Q: The target is an aminotransferase-like plant mobile domain-containing protein from Solanum.

Target sequence: MADYSAYQLDHGPLDPSVLTQQHTHRSRDIWDGSVNMILNTRRCDGKLWDLVKKYPIHSRVLEVIELSGLYGVYRSNRPIIDRSLITSLVERWRPETHTFHFRTGEATITLQDVEVLYGLPVNGDPILGDELIRTIGDWQNIFQRLLGFIPRPQDFNRNSLKVTALNAHMLEQLPLPDLATQDIINQMARCYMFWMIAGMMMADTSGNYLKLMYLHMLEDLNVVSSYSWGSATLTYLYRFLCKASQSNQNEIAGFLPLLQVYLITTSIIYKYFFYFIIT

Starting minibinder: PGLTLEELRQLIMLAANMIYSGQTPDSVRDDTGLDDEGIEILKKLADLVKDVIKDPDSEDNKEALFDYIDSKNENQPKFREFMLQLVRNYQRR

A model of the two together, with the target as the first chain:
């Protein structure tokens, strides 16, 4: 007995090759002025992965990251981003329903998908961004306390920090000594976690700046895992899908590995379902 | 009985994510919770999914993947057990 009830996405059979070929066909046919160009996907995580390759993360720092519930983002390593797949999927997004519309039906990414892929909490306290206007001095005090360094005033831009400032600080501190105090371990763990949150999960289009709005969520490391990071990641991605689906948009951000994994998986599963029926 | 369609979807999703992350089953062995037999099964599955990703238009590559899945569902009693172990470990981490 096969349980197909959880698979029902309001779709009839699909030809998965249509899902993967549509953007290729339309991108080759740019004479059609209605076809958008390939979306830009700027990355704010490249230097993080360079740093991790040069200095493997200290085991005690990894323990803090694992307890935070964010280990699955670290496990994503340096994700390969296929801009053509991302563009194809964005072209099928319907903002009014938060669903993808394929030839024979509609589907969406679920919180279960996020939880399975990344182990991110999908239940828990809501993630609320800090939108308070703070002085540079206030931010410097917060950074010294939480991350162990004081960025220069020019390292800030509105509610964002230059990624190079964080990178430079971490490079000065690494490798951590074997007998580092727990305060030092915690500050370094917050540096990795902040970069993963602001540079991957809730990345914006800049590629050079890390938004500060979630930094306060890292104050008490004992409660980080109690927040619904998976829900926040998916909601943030939906907002960028809505923006990128507009006709004059040429960029997308958010946690893009999720999009391309979803498209490939969906195309395989629909083809398998069709294959199973024929045989 | 073999995998349900949703269990299969989760398995394919994890395999695809591993490939897009530039990883192999060996490189993430501790995250999987699988023994050597489970790792070898995951290696073959990952290779087949990788082939589909590299040439999405290939019906032969998709059929090879589907034939493997169907054979394991039918002939390998531990296949479902290995898949559920993998999913649980990824969800927990």
């Amino acid at each position: 007995m096969a349980d197909y009830s959880a698979y029902q996405l309001d779709h009839g059979p699909l030809d998965p090759s249509v899902l993967t070929q549509q953007h290729t066909h339309r991108s080759r046919d740019i004479w059609d002025g209605s076809v958008n160009m390939i979306l830009n996907t700027r990355r704010c995580d490249g230097k993080l992965w360079d740093l991790v390759k040069k200095y493997p993360i200290h085991s005690r720092v990894l323990e803090v990251i694992e307890l935070s519930g964010l280990y699955g983002v670290y496990r994503s390593n340096r994700p390969i981003i296929d801009r053509s797949l991302i563009t194809s999927l964005v072209e099928r997004w319907r903002p009014e329903t938060h669903t993808f519309h394929f030839r024979t039906g509609e589907a969406t990414i679920t919180l279960q998908d996020v939880e399975v892929l990344y182990g991110l909490p999908v239940n828990g306290d809501p993630i609320l961004g800090d939108e308070l206007i703070r002085t540079i001095g206030d931010w410097q005090n917060i950074f010294q306390r939480l991350l162990g360094f004081i960025p220069r005033p020019q390292d800030f831009n509105r509610n964002s920090l230059k990624v190079t400032a964080l990178n430079a600080h971490m490079l000065e501190q690494l490798p951590l000594p074997d007998l580092a105090t727990q305060d030092i371990i915690n500050q370094m763990a917050r540096c990795y976690m902040f970069w993963m949150i602001a540079g991957m999960m809730m990345a914006d289009t800049s590629g050079n700046y890390l938004k500060l709005m979630y930094l306060h969520m890292l104050e008490d490391l004992n409660v980080v895992s109690s927040y619904s990071w998976g829900s926040a990641t998916l909601t943030y991605l939906y907002r960028f899908l809505c923006k990128a689906s507009q006709s004059n948009q040429n960029e997308i951000a958010g946690f893009l590995p999720l999009l391309q994994v979803y498209l490939i998986t969906t195309s395989i599963i629909y083809k398998y379902f069709f294959y199973f029926i024929i045989t | 009985p073999g995998l349900t369609l949703e269990e299969l979807r989760q398995l394919i999703m994890l395999a695809a994510n591993m490939i897009y992350s530039g990883q192999t089953p060996d490189s993430v062995r501790d995250d999987t919770g699988l023994d050597d037999e489970g790792i070898e099964i995951l290696k073959k599955l990952a290779d087949l999914v990788k082939d589909v990703i590299k040439d999405p238009d290939s019906e032969d590559n998709k059929e090879a993947l589907f034939d493997y899945i169907d054979s394991k569902n039918e002939n390998q009693p531990k296949f479902r057990e290995f898949m559920l172990q993998l999913v649980r470990n990824y969800q927990r981490r």

A: All structures and outcomes here are computed predictions, untested by experiment.

Q: What do L5T, V52S and K62E do to the binder?

A: The modelled interaction gets much weaker. In helix 1, Thr5 trades leucine's packing on target Ile269 and Tyr272 for Phe273, while Ser52 in helix 3 loses target Ile268. Glu62 forms a salt bridge with target Lys271, which probably cannot offset the lost hydrophobic packing.

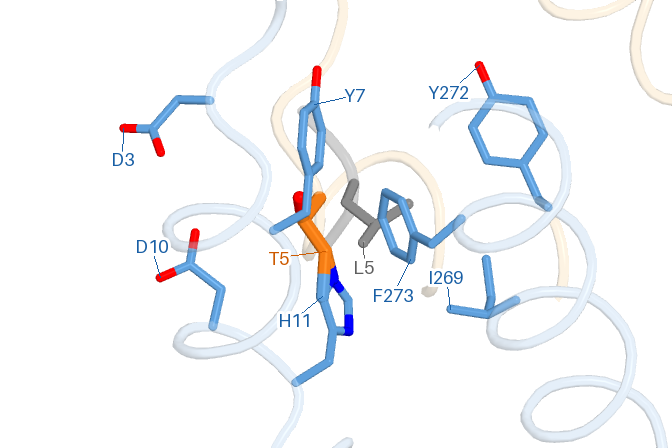
L5T near target Ile269, Tyr272 and Phe273, with the old side chain gray, the new one orange and target residues blue. Each close-up shows one of several predicted models, with close polar atoms joined by dashes; some don't hold up in repeat predictions, and the text doesn't count them.

Q: And Y20A, S21I and Q91S?

A: They leave a far weaker modelled interaction and no reliable placement. Binder Tyr20 normally rests on target Gln260 and Ile264, Ser21 hydrogen-bonds with the backbone of target Ser76, and Gln91 touches target Glu115 and Val116. Losing the ring or serine's hydroxyl could matter.

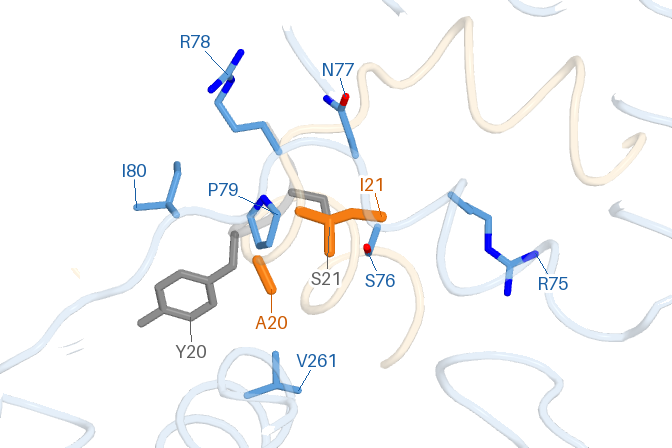
Y20A and S21I, overlaid on the incumbent's pose, near target Ser76, Asn77 and Ile80.

Q: How does the mutant with I12L, I19L and D31I fare?

A: Its modelled interaction is much weaker, and the binder shifts. Leu12 keeps target Ile268 but loses Thr265, and position 19 still only grazes target Ile80. In helix 2, nonpolar Ile31 cannot make aspartate's hydrogen bond to target Tyr71.

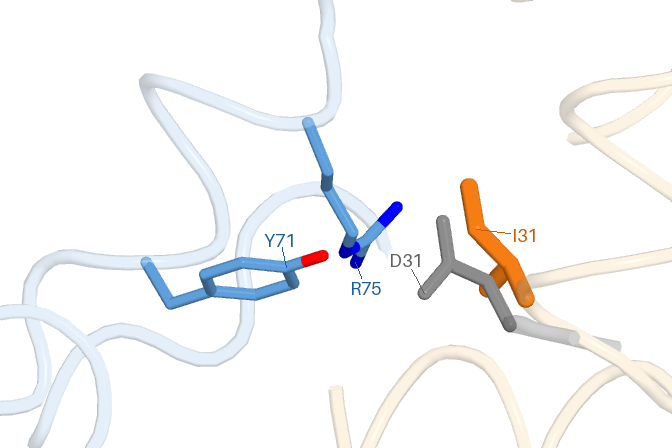
D31I beside target Tyr71 and Arg75.

Q: What about I12W, D31E and D70N?

A: The modelled interaction weakens sharply, with no dependable pose. Tryptophan may be too large for binder Ile12's place against target Thr265 and Ile268. The other substitutions alter hydrogen-bond partners of target Tyr71 and Tyr272, so the cause is uncertain.

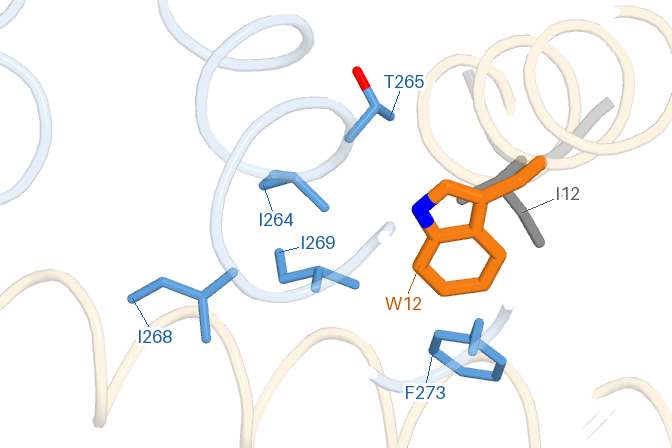
I12W near target Thr265, Ile268 and Ile269.

Q: What follows from L14M, F66Y and V87A?

A: A much weaker modelled interaction and a shifted pose. Binder Met14 loses target Leu117, and small Ala87 in helix 5 no longer reaches target Val116. Tyr66 keeps phenylalanine's contacts, so thinner packing around target Val116 may contribute.

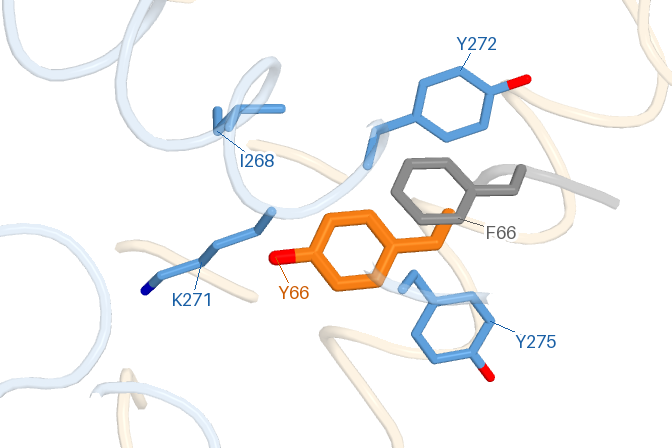
F66Y among target Lys271, Tyr272 and Tyr275.

Q: Next, I53R and Y90F?

A: The modelled interaction becomes far weaker, and the pose is unreliable. Arginine puts a charge where binder Ile53 meets hydrophobic target Ile264, a plausible mismatch. Binder Tyr90, which lies against target Arg75, loses its hydroxyl at the same time.

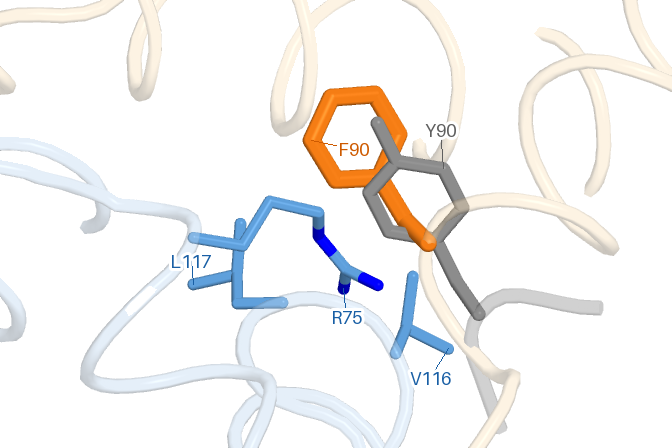
Y90F near target Arg75, Val116 and Leu117.

Q: How about L14V, K62Y and S71E?

A: The modelled interaction gets stronger, and this mutant becomes the incumbent. In helix 4, Tyr62 keeps lysine's contact with target Lys271 and adds Ile268, which binder Phe66 now also reaches. That broader packing may explain the gain, since binder Val14 loosens its hold on target Val116 and Leu117, and Glu71 makes no lasting contact.

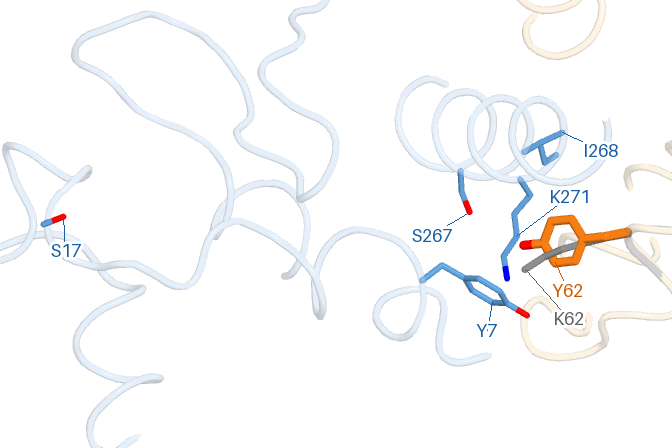
K62Y beside target Ile268 and Lys271.

Q: What happens with Q10S and Y62K?

A: The modelled interaction weakens. Binder position 10 only skims the target either way. Lys62 hydrogen-bonds to target Ser267, but both it and binder Phe66 lose target Ile268, supporting the idea that the ring is useful.

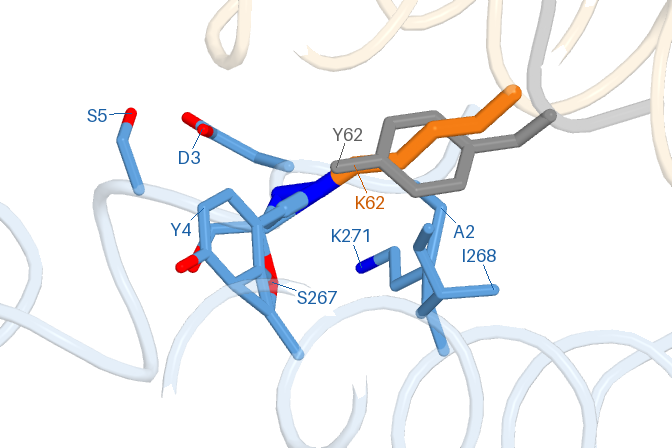
Y62K near target Ser267, Ile268 and Lys271.

Q: And D31E, Y62W and D67S?

A: This mutant's modelled interaction is weaker. Binder Trp62 keeps tyrosine's partners and Glu31 gains a hydrogen bond to target Tyr71, but Ser67 loses aspartate's bond to target Tyr275. Binder Ser21 and Gln23 also lose bonds to the backbone of target Ser76 and Arg75, which may add to the cost.

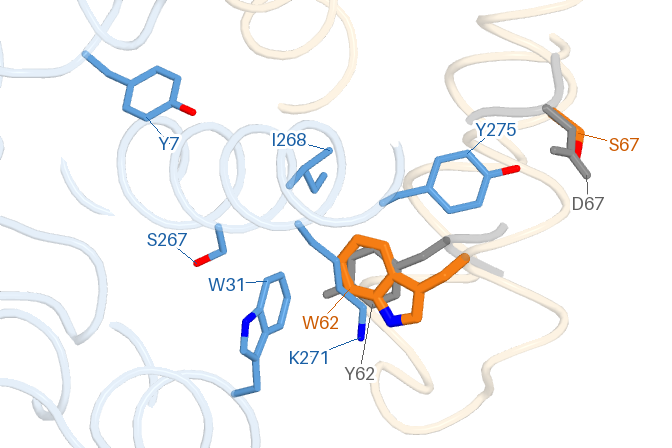
Y62W and D67S near target Ile268, Lys271 and Tyr275.

Q: What do Q10I, I19M and I69V bring?

A: A large weakening of the modelled interaction. Binder Ile10 gains packing on target Val116 and Met19 stays peripheral, while the shorter Val69 loses target Tyr272. The same Ser21 and Gln23 bonds disappear, though these changes hardly explain so large a drop.

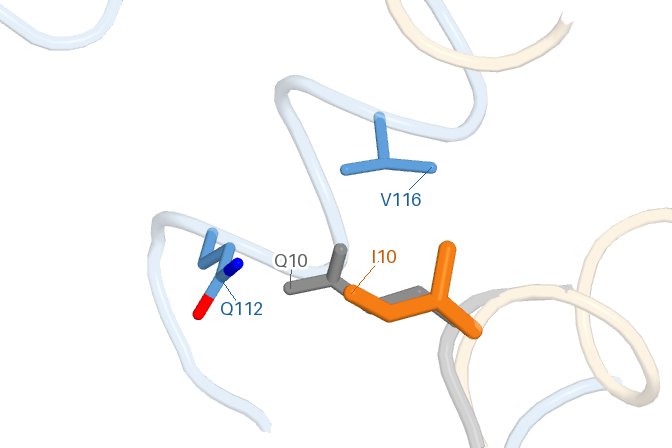
Q10I beside target Gln112 and Val116.

Q: What of R9Y, Y62T and E63D?

A: The modelled interaction is far weaker. Binder Tyr9 packs more widely but cannot form arginine's salt bridge with target Asp113. Thr62 loses target Ile268, binder Glu59 loses its bridge to target Lys271, and position 63 stays marginal. Both charge pairing and packing probably suffer.

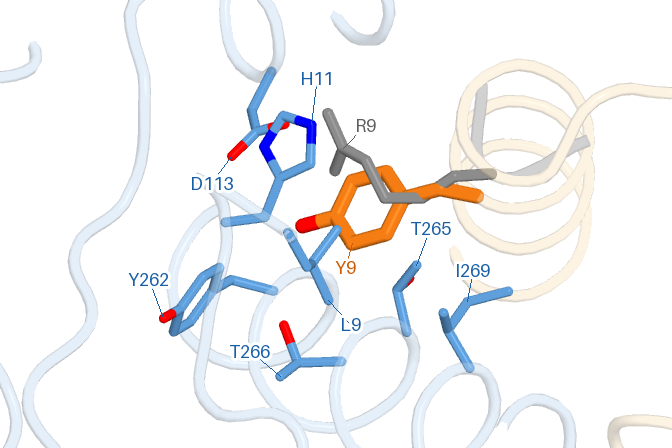
R9Y near target Asp113, Thr265 and Ile269.

Q: And the mutant carrying D31E, D57N and Y90V?

A: The modelled interaction is essentially unchanged, so the incumbent stays. Longer Glu31 reaches target Tyr71 with a hydrogen bond and Arg75 with a salt bridge, whereas binder Val90 gives up tyrosine's hold on that arginine. These effects may cancel, and Asn57, in a binder loop, only brushes the target.

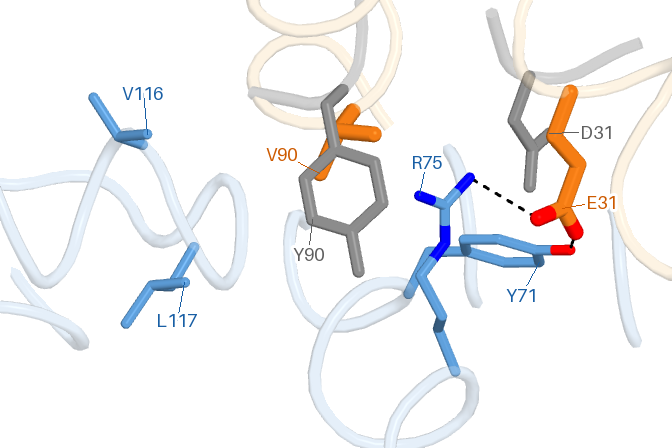
Y90V and D31E around target Tyr71 and Arg75.

Q: What about A16V and Q91G?

A: With these the modelled interaction grows stronger, making a new incumbent. In helix 1, Val16 packs against target Val261 and Ile264, which alanine scarcely reaches. In the terminal loop, Gly91 swaps packing on target Val116 for backbone hydrogen bonds with Val116 and Gly119, perhaps through glycine's flexibility. Either substitution could be responsible.

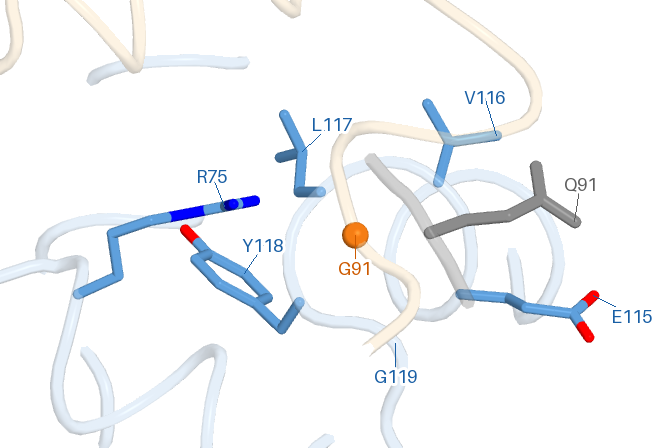
Q91G beside target Val116 and Gly119.

Q: How do L5Y, D57H and Y90R fare?

A: They greatly weaken the modelled interaction and move the binder. Tyr5 exchanges target Tyr272 for Phe273, and His57 picks up target Tyr7. Binder Arg90 loses tyrosine's packing on target Arg75 and Leu117, possibly through charge repulsion, and neighbouring Gly91 loses its backbone bonds.

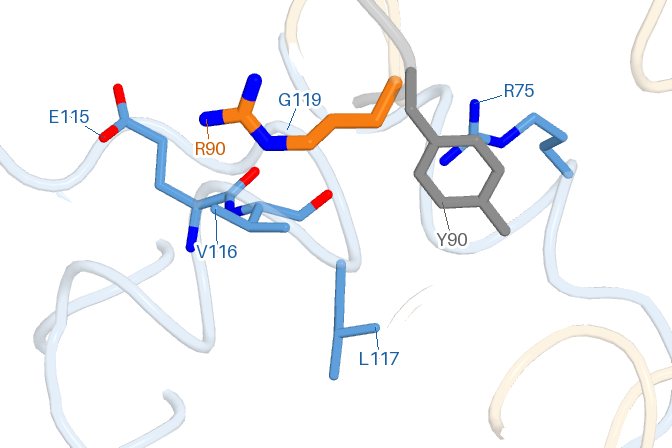
Y90R near target Arg75, Val116 and Leu117.

Q: And Y20F with E63V?

A: The modelled interaction holds about level, and the incumbent remains. Binder Phe20 still lies on target Gln260 and Ile264, and Val63 still meets target Tyr275. The hydroxyl at 20 and the charge at 63 appear dispensable.

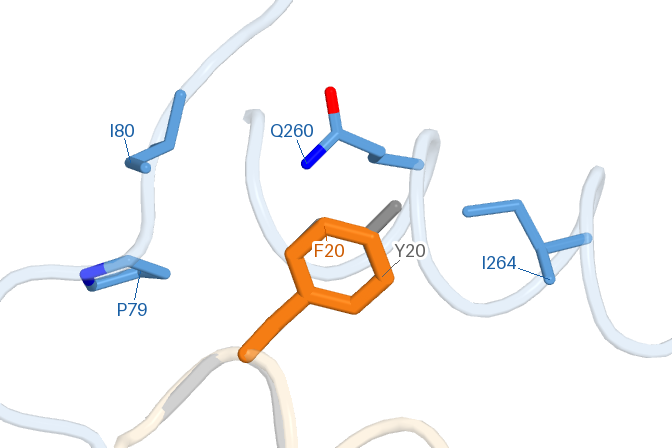
Y20F beside target Gln260 and Ile264.

Q: What comes of L8M, R9F and I12Y?

A: The modelled interaction weakens drastically, leaving no trustworthy pose. The original helix 1 residues all pack on target Ile269, so bulky rings may crowd that surface. Phenylalanine also rules out the salt bridge to target Asp113.

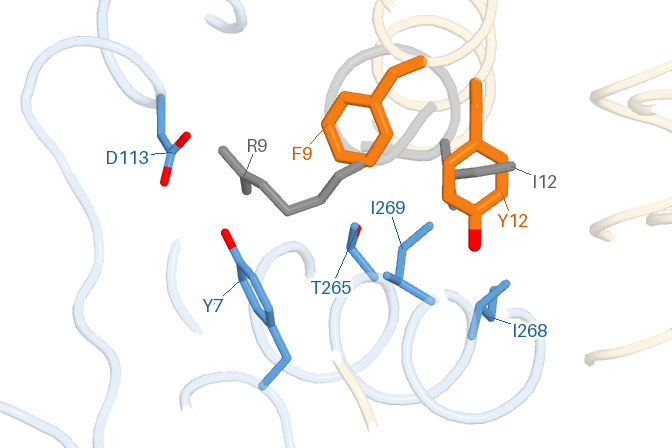
R9F and I12Y, overlaid on the incumbent's pose, near target Asp113, Ile268 and Ile269.

Q: And E63L, L65Y and F66Y?

A: Here the modelled interaction is much weaker, and the pose shifts. Binder Tyr65 gains target Ile268, but Leu63 leaves target Tyr275 and Tyr66 loses all of phenylalanine's packing. Tyr66 keeps its contacts in the earlier mutant, so its hydroxyl alone is an unlikely explanation.

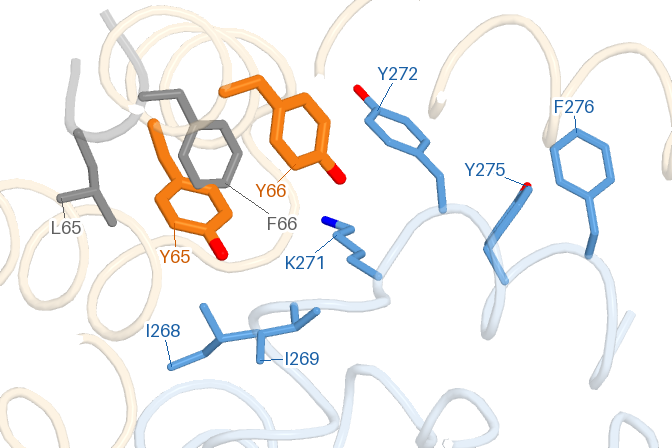
F66Y and L65Y near target Ile268, Tyr272 and Tyr275.

Q: Which design comes out best?

A: The incumbent carrying L14V, A16V, K62Y, S71E and Q91G. Its modelled interaction is much stronger than the starting design's, with a confidently predicted interface.

Final sequence: PGLTLEELRQLIMVAVNMIYSGQTPDSVRDDTGLDDEGIEILKKLADLVKDVIKDPDSEDNYEALFDYIDEKNENQPKFREFMLQLVRNYGRR

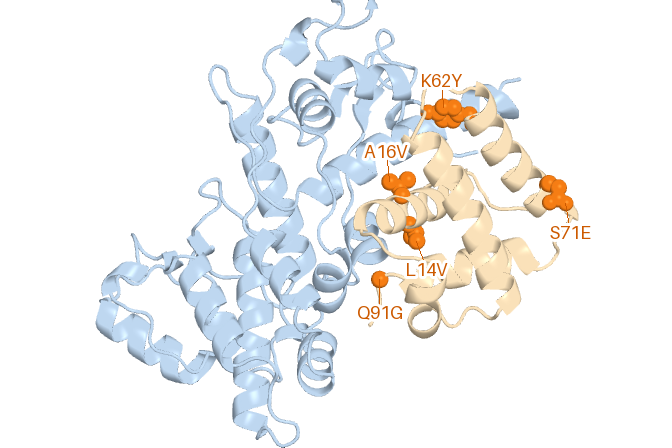
The final complex, with the target pale blue, the binder pale orange and substituted side chains as orange spheres.

Q: What does this target want from a binder?

A: The predictions favor close hydrophobic packing along the target helix from Val261 to Phe276. That means aliphatic side chains at binder positions 5, 8, 12, 16, 52 and 53, tyrosine or phenylalanine at 20, and Tyr62 with Phe66. Binder Met13 and Val87 cover target Val116.

Around this they favor polar partners: binder Arg9 for target Asp113, Asn17 for Tyr118, Glu59 for Lys271 and an acidic residue at 31 for Arg75. Binder Ser21, Gln23 and Gly91 bond to the target's backbone.

They disfavor mutants with rings at binder positions 9 or 12, arginine at 53 or 90, or small polar residues in place of hydrophobic ones. Because the substitutions all come in groups, each single-position preference remains an inference.